Mutations in a minibinder directed at a bacterial DUF35 domain-containing protein

The site on this bacterial DUF35 domain-containing protein posed a mixed chemical problem: aromatic and aliphatic side chains lay among charged groups and exposed backbone. A binder had to cover the nonpolar surface without leaving polar atoms stranded. All structures were computed, and every binding outcome rested on an assessment of those models, not on measurement.

Target sequence: MPTNRLLPTPDADSKPFWDGCREHKLLFQKCASCGHVRWPAGVICPQCHGRDAQWIEARGQGVVYSYAIYHQAFHPAFKDNLPYVVAVVELAEGPMLLGNIVDCPQHDLRCDMAVQAAWDDVTAQCSLPKFRPLGP

Starting 75-residue binder: MYQVRLDDGIITVEHDDETYTFPLADLPWQAIEEGLYATVVELDDGEVVHIMVTVDEDGDIDTVMAEAMVRRPRR

The predicted pose of the binder on its target:
């Protein structure tokens, strides 16, 4: 019988990404065969089907590919962060990552705006990558 | 305007008198906050919708919400 449950998503393949976040590093797999940098993590390169990859540190810069704006507080993280903006960020290295945009007035939001990683240390063991406008 | 609900493991999105369904388990959810997961879906008309769910510590979903994605203009 189907249930309204979401199974835990992080698997062993993505552990280095989350460990990197605790050190404020964005780590992604880069295929050793074709150079494709990917997210989410996996055993097989989606581009060339190669099985050899190394973890690289991304610079933390990218552009907003798309975004959605939420005006209601559906989650505790929204309380002091309304409107809550979630973007698909295209990182300079290629991967697309979903993330909260912070420190950005709504009227400044636009596709293709430059953003940089901004870390949220939720607990001593959990840090989340968020993004803020890239600039002064 | 997007309306969204979750029943029996199926997310239903309603837009412009059309109804779209997505099995919860078939979507690529990404954690963006503790207990908050997001994904993106494309509707038959090419519109892209951002969906979020809140979950408790047992993985049970409390709330589902949706908003239109603002996308790069086509050129």
């Amino acid at each position: 019988m189907p249930t309204n449950r979401l199974l835990p998503t992080p698997d062993a393949d993505s552990k280095p990404f989350w460990d990197g976040c605790r050190e404020h590093k964005l780590l992604f797999q880069k295929c050793a065969s074709c150079g494709h940098v990917r997210w989410p993590a996996g055993v097989i390169c989606p581009q060339c089907h190669g099985r050899d990859a190394q973890w690289i540190e991304a610079r933390g810069q990218g552009v907003v590919y798309s975004y959605a704006i939420y005006h209601q507080a559906f989650h505790p993280a929204f309380k002091d962060n309304l409107p809550y903006v979630v973007a698909v960020v295209e990182l300079a290295e290629g991967p697309m990552l979903l993330g909260n945009i912070v420190d950005c007035p709504q009227h400044d939001l636009r596709c293709d705006m430059a953003v940089q990683a901004a870390w949220d240390d939720v607990t001593a063991q959990c840090s989340l990558p968020k993004f803020r406008p890239l600039g002064p | 305007m997007y309306q969204v609900r979750l029943d029996d493991g199926i997310i239903t999105v309603e837009h412009d008198d059309e109804t779209y369904t997505f099995p919860l388990a078939d979507l690529p959810w990404q954690a963006i906050e503790e207990g908050l997961y997001a994904t993106v879906v494309e509707l038959d008309d090419g519109e892209v919708v951002h969906i979020m769910v809140t979950v408790d510590e047992d993985g049970d979903i409390d709330t589902v919400m949706a908003e239109a994605m603002v996308r790069r203009p086509r050129r």

Mutations always refer to the binder. Each mutant was made from, and compared with, the parent sequence, meaning the best design at that point.

Ile51Leu altered a strand residue that only grazed target Tyr70. Its predicted effect on binding was neutral. Leucine remained just as peripheral, which probably explained the tolerance.

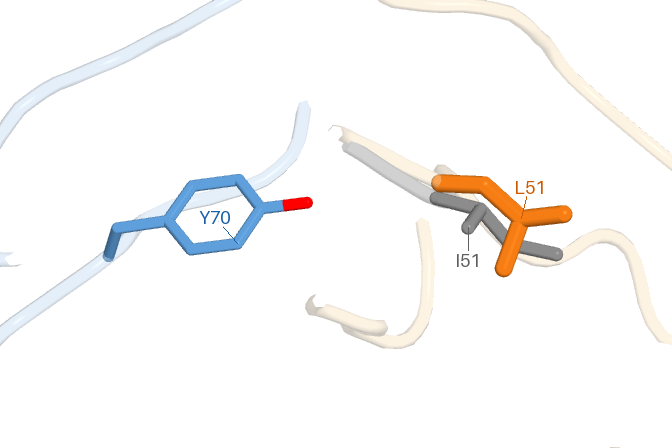
Ile51Leu beside target Tyr70, with the old side chain gray, the new one orange and target residues blue. Each close-up shows one of several predicted models, with close polar atoms joined by dashes; the text goes by what most predictions agree on, which may be fewer bonds.

Asp7His, Trp29Ile and Glu33Leu were introduced together. Asp7 had brushed target Asn4, and Trp29 had rested on target Leu6. Glu33, in a strand, had packed against target His75, Ala77 and Tyr84, hydrogen-bonded to Tyr84 and formed a salt bridge with Lys130, despite the like charge of nearby Asp120. After these mutations, predicted affinity was lower. Leu33 touched only target Phe78, His7 and Ile29 made no stable contact, and backbone hydrogen bonds to target Asn4 disappeared. Any of these losses could have contributed.

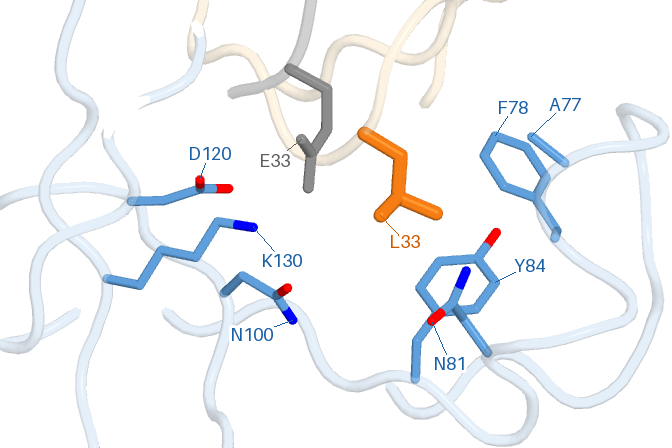
Glu33Leu with target Ala77, Phe78, Tyr84, Asp120 and Lys130.

Leu36Gln and Val70Ser changed a strand leucine lying on target His75 and Phe78 and a loop valine that packed and paired backbones with target Tyr67. With both in place, predicted affinity was far lower. Ser70 kept its contacts, while Gln36 left His75 and hydrogen-bonded to target Tyr84. Binder Glu33 and Glu34 also lost hold of His75. An amide may have unsettled this aromatic patch, although the mutations were not separated.

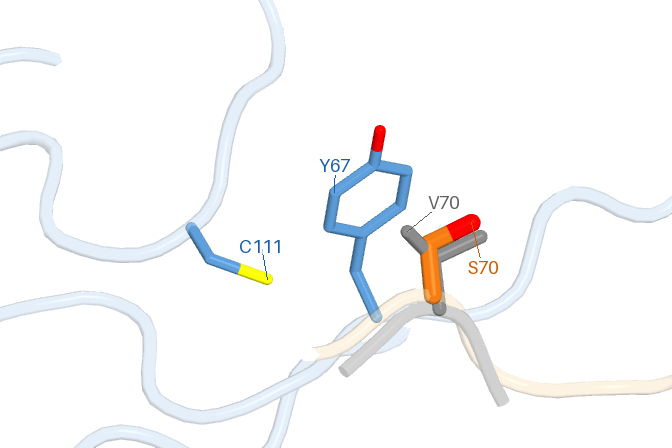
Val70Ser with target Tyr67 and Cys111.

The next mutant combined Asp7Val, at the edge of target Asn4, with Glu33Leu, at the link to target Tyr84 and Lys130, and Asp60Ser, at a loop salt bridge with target Arg5. Compared with the parent sequence, it showed a loss of predicted affinity. Val7 stayed marginal and Ser60 hydrogen-bonded to Arg5, but Leu33 touched only target His75. Leucine's inability to make the glutamate's polar bonds was a plausible cause.

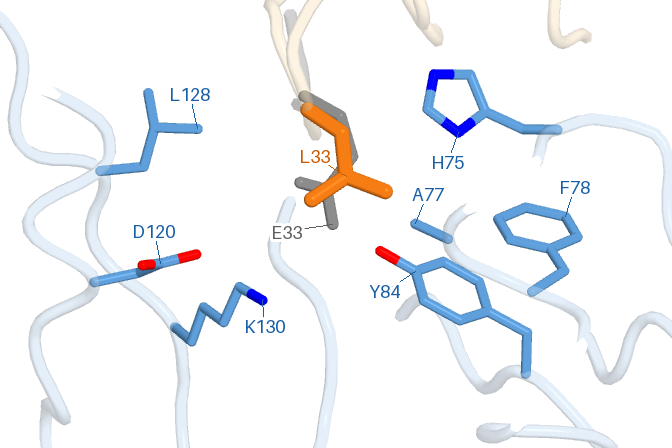
Glu33Leu with target His75, Tyr84, Asp120 and Lys130.

Glu33Val accompanied Ile61Thr and Arg71Lys. Besides the glutamate's network, these involved Ile61, which packed on target Asn4 and Leu6 and paired backbones with Asn4, and Arg71, which skimmed target Tyr65, Ser66 and Cys111. The predicted effect was a reduction in binding. Val33 retained only target Ala77, Thr61 disengaged, and Lys71 remained peripheral. Position 33 was again suspect, though not isolated.

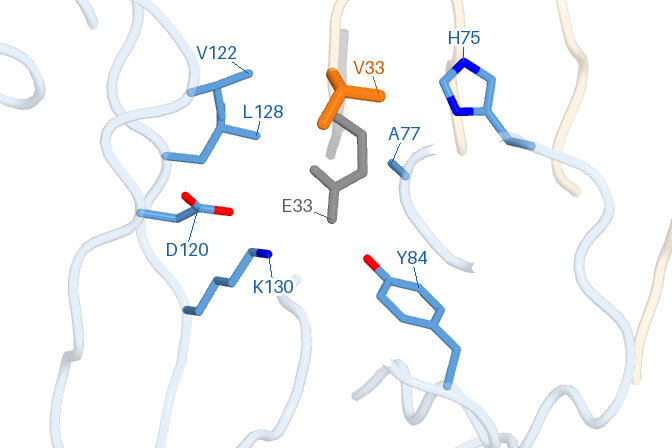
Glu33Val with target His75, Ala77, Tyr84 and Lys130.

Glu67Asp shortened a strand residue lying on target Tyr70, and Arg72Glu reversed a loop charge that had rested on target Tyr65 and formed a salt bridge with target Asp112. Afterwards, predicted affinity was about the same. Asp67 still met Tyr70, while Glu72 moved to target Cys111. Binder Arg71 and Arg74 took up contact with Tyr65, perhaps compensating for the lost bridge.

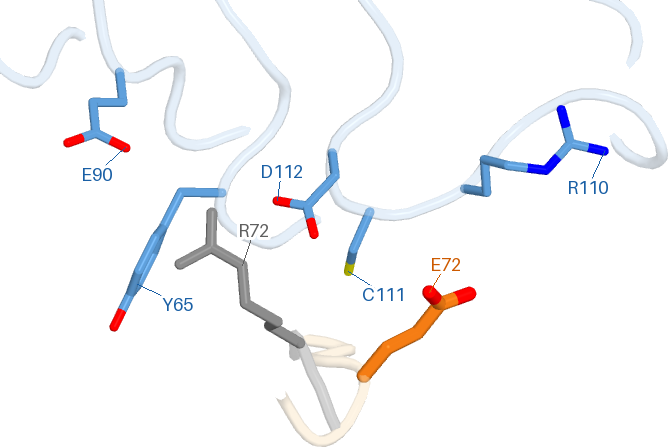
Arg72Glu with target Tyr65, Cys111 and Asp112.

Leu36Ala truncated the side chain covering target His75 and Phe78. With alanine present, predicted affinity was essentially unchanged. Ala36 still touched His75, and binder Thr63 gained contact with target Phe74, suggesting that bulk at position 36 was dispensable.

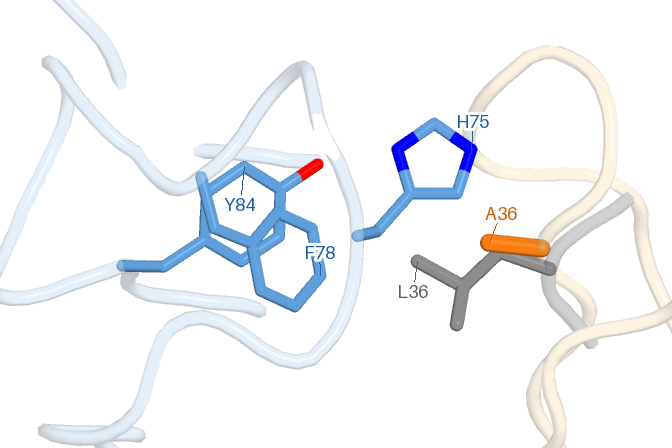
Leu36Ala with target His75, Phe78 and Tyr84.

Ile61Val trimmed the loop residue against target Asn4 and Leu6. Relative to the parent sequence, this mutant showed no appreciable change in modelled affinity. Valine kept the packing and backbone bond with Asn4, and the lost Leu6 contact apparently mattered little.

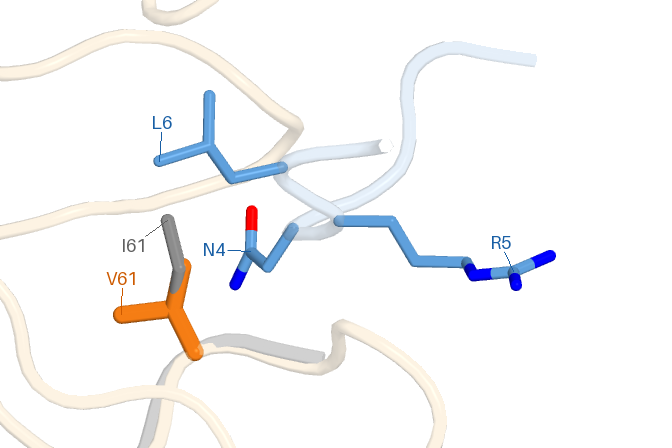
Ile61Val with target Asn4, Arg5 and Leu6.

Glu67Gln removed the charge from a side chain resting on target Tyr70. The computed effect on binding was neutral. Glutamine packed there too, as aspartate had, so the contact seemed to require neither charge nor an exact length.

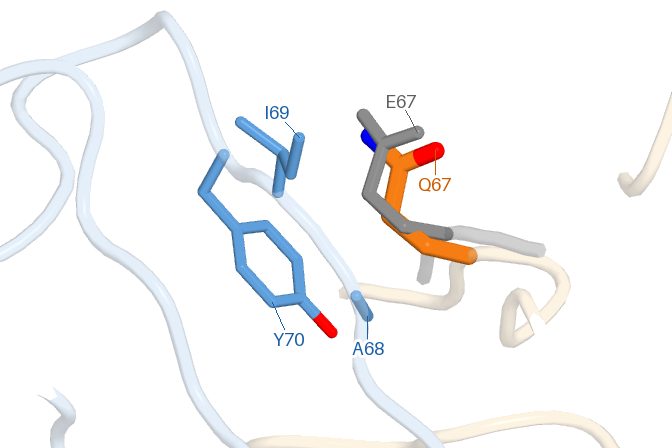
Glu67Gln with target Ala68, Ile69 and Tyr70.

Asp8Ala changed a loop residue whose backbone bonded to target Asn4, and Glu33Gln neutralized the partner of target Tyr84 and Lys130. After the pair, predicted affinity was lower. Ala8 preserved its backbone bond, whereas Gln33 lost its former partners and touched target Leu128. Since glutamine nearly matches glutamate in shape, this pointed to a need for the charge.

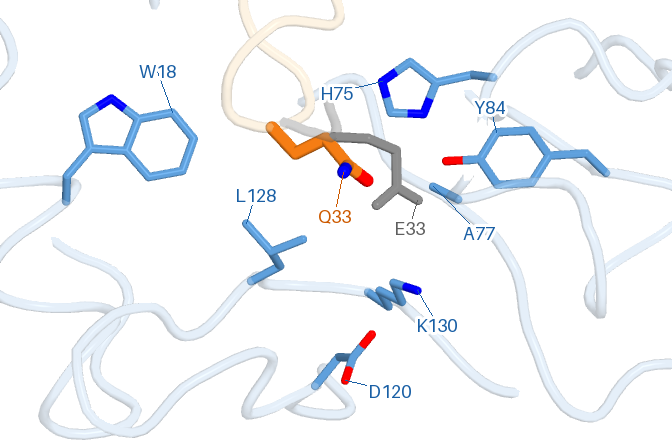
Glu33Gln with target Tyr84, Leu128 and Lys130.

Asp60Ser and Arg72Lys altered the salt bridges to target Arg5 and Asp112, respectively. With both present, predicted affinity was about unchanged. Lys72 maintained its bridge, while Ser60 scarcely reached the target. The Arg5 bridge therefore appeared expendable, making Asp60Ser a less likely cause of the earlier decline.

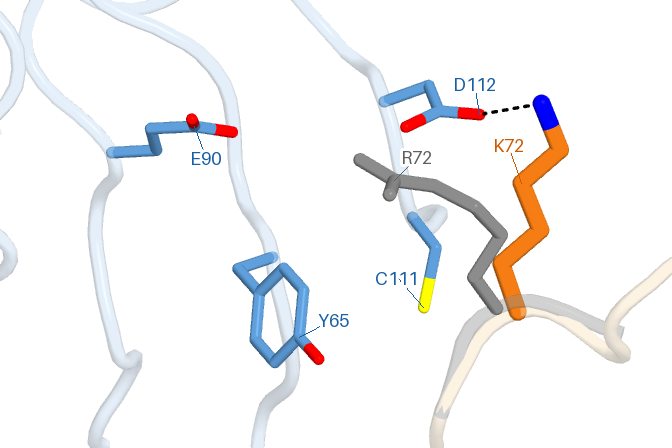
Arg72Lys with target Tyr65, Glu90 and Asp112.

Glu33Trp, on its own, replaced the carboxylate bonded to target Tyr84 and Lys130 with a large aromatic ring. Against the parent sequence, the mutant showed a loss of predicted affinity. Tryptophan packed on target His75, Ala77, Val122 and Leu128 but made neither polar bond. Nonpolar packing seemed a poor substitute, consistent with every other replacement at this position.

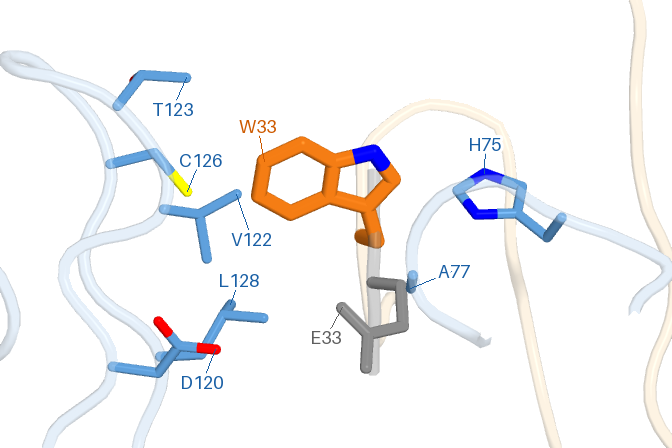
Glu33Trp with target His75, Ala77, Val122 and Leu128.

Pro28His changed a loop residue with no stable target contact, and Ile32Met a strand residue seated on target Val86 and Leu98. The predicted effect was an improvement in binding, and this mutant became the parent sequence. His28 reached target Pro40, while Met32 kept both partners and extended to target Gly99. The longer, unbranched methionine may have fitted the sheet better, but the credit could not be divided.

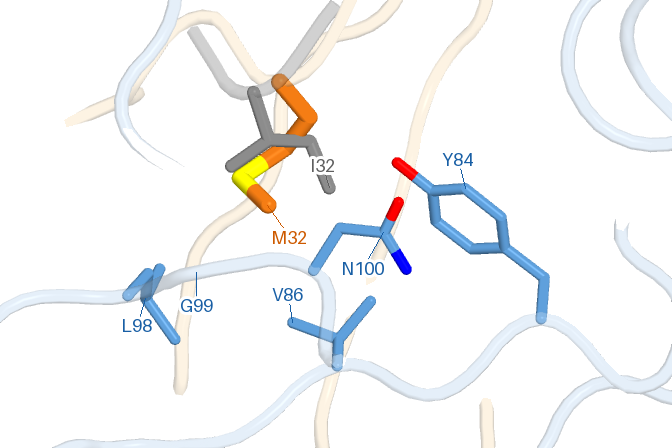
Ile32Met with target Val86, Leu98 and Gly99.

Leu6Val, Ala31Met and Asp60Glu followed. Binder Leu6 had packed and backbone-bonded with target Asn4, Ala31 had barely reached target Trp18, and Asp60 had paired with target Arg5. After these mutations, predicted affinity was higher, and all were carried forward. Val6 kept the packing without the bond, Met31 settled on Trp18, and Glu60 added packing to its salt bridge. The reach of the longer side chains probably helped, although neither was tested alone.

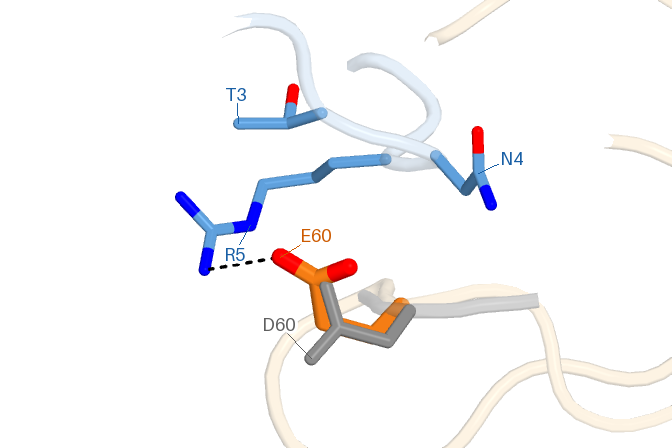
Asp60Glu with target Thr3, Asn4 and Arg5.

Leu36Ile, Ala38Thr and Ile61Ala involved, respectively, the cover over target His75, Phe78 and now Tyr84, a slight touch on target Leu98, and the contact with target Asn4 and Leu6. Once they were present, predicted affinity was roughly unchanged. Ile36 retained His75 and Phe78, Thr38 stayed marginal, and Ala61 disengaged. Binder Glu33 and Glu34 again lost His75, so that loss alone probably did not explain the steep decline with Leu36Gln and Val70Ser.

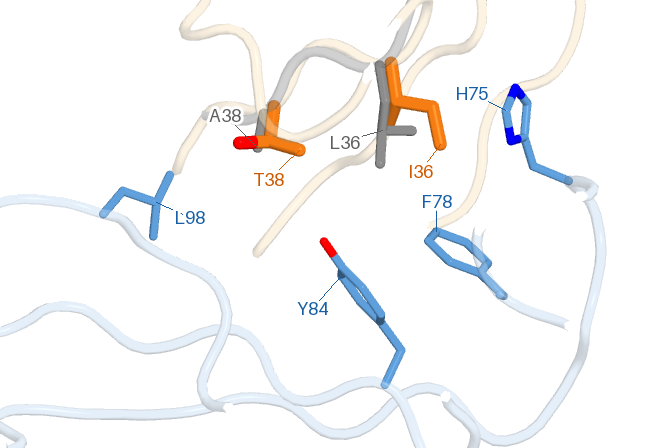
Leu36Ile and Ala38Thr with target His75, Phe78, Tyr84 and Leu98.

Asp8Trp enlarged the loop residue bonded through its backbone to target Asn4. Compared with the parent sequence, it showed no real change in predicted affinity. The bond persisted, as with alanine, presumably because it did not depend on the side chain.

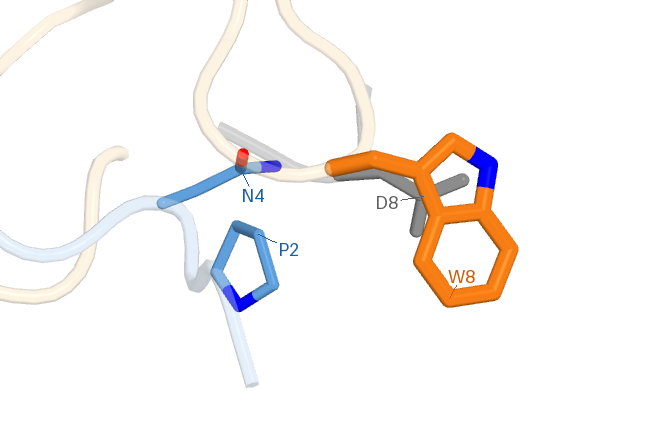
Asp8Trp with target Pro2 and Asn4.

His50Ser shrank a strand residue that had packed on target Ala68, Tyr70 and Val86 and hydrogen-bonded to Tyr70 through both backbone and side chain. The predicted effect was an improvement in binding, and the mutation was retained. Serine kept its bonds and packing with Tyr70, while binder Met52 reached target Val86 and binder Val40 met target Leu98. The smaller residue may have let its neighbours settle closer.

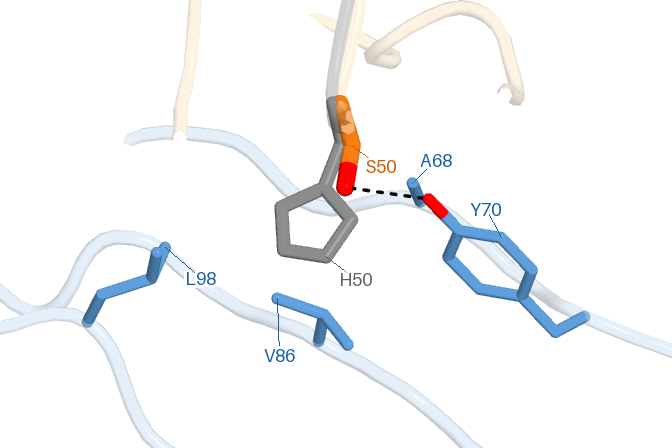
His50Ser with target Ala68, Tyr70, Val86 and Leu98.

This mutant was the best overall, carrying Leu6Val, Pro28His, Ala31Met, Ile32Met, His50Ser and Asp60Glu. Its interface was confidently modelled, and its predicted binding was far better than that of the starting design.

Final binder: MYQVRVDDGIITVEHDDETYTFPLADLHWQMMEEGLYATVVELDDGEVVSIMVTVDEDGEIDTVMAEAMVRRPRR

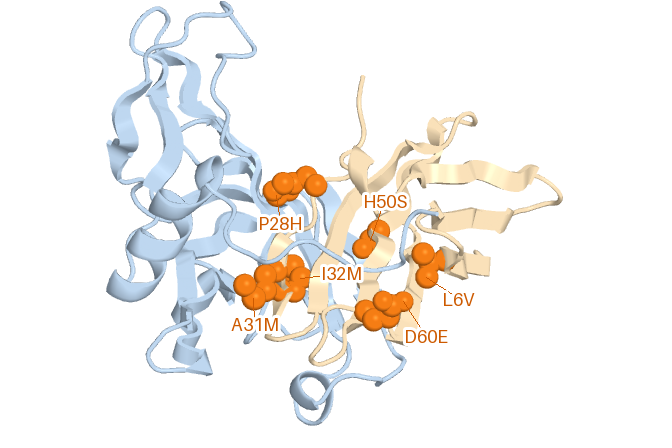
The final complex, with the target pale blue, the binder pale orange and side chains differing from the start as orange spheres.

The predictions most clearly favored glutamate at binder position 33, paired with target Tyr84 and Lys130, and a small polar serine at position 50 against target Tyr70. With less certain individual credit, they favored methionines at 31 and 32, over target Trp18 and the Val86 and Leu98 surface, histidine at 28 by target Pro40, and glutamate at 60 by target Arg5. Backbone bonds to the target's N-terminal loop and Tyr67 completed the modelled interface, while binder positions 8, 51, 61, 67 and 72 tolerated change. Nonpolar residues large and small suited position 36. The changes to avoid were uncharged replacements for Glu33 and the combination of polar residues Gln36 and Ser70.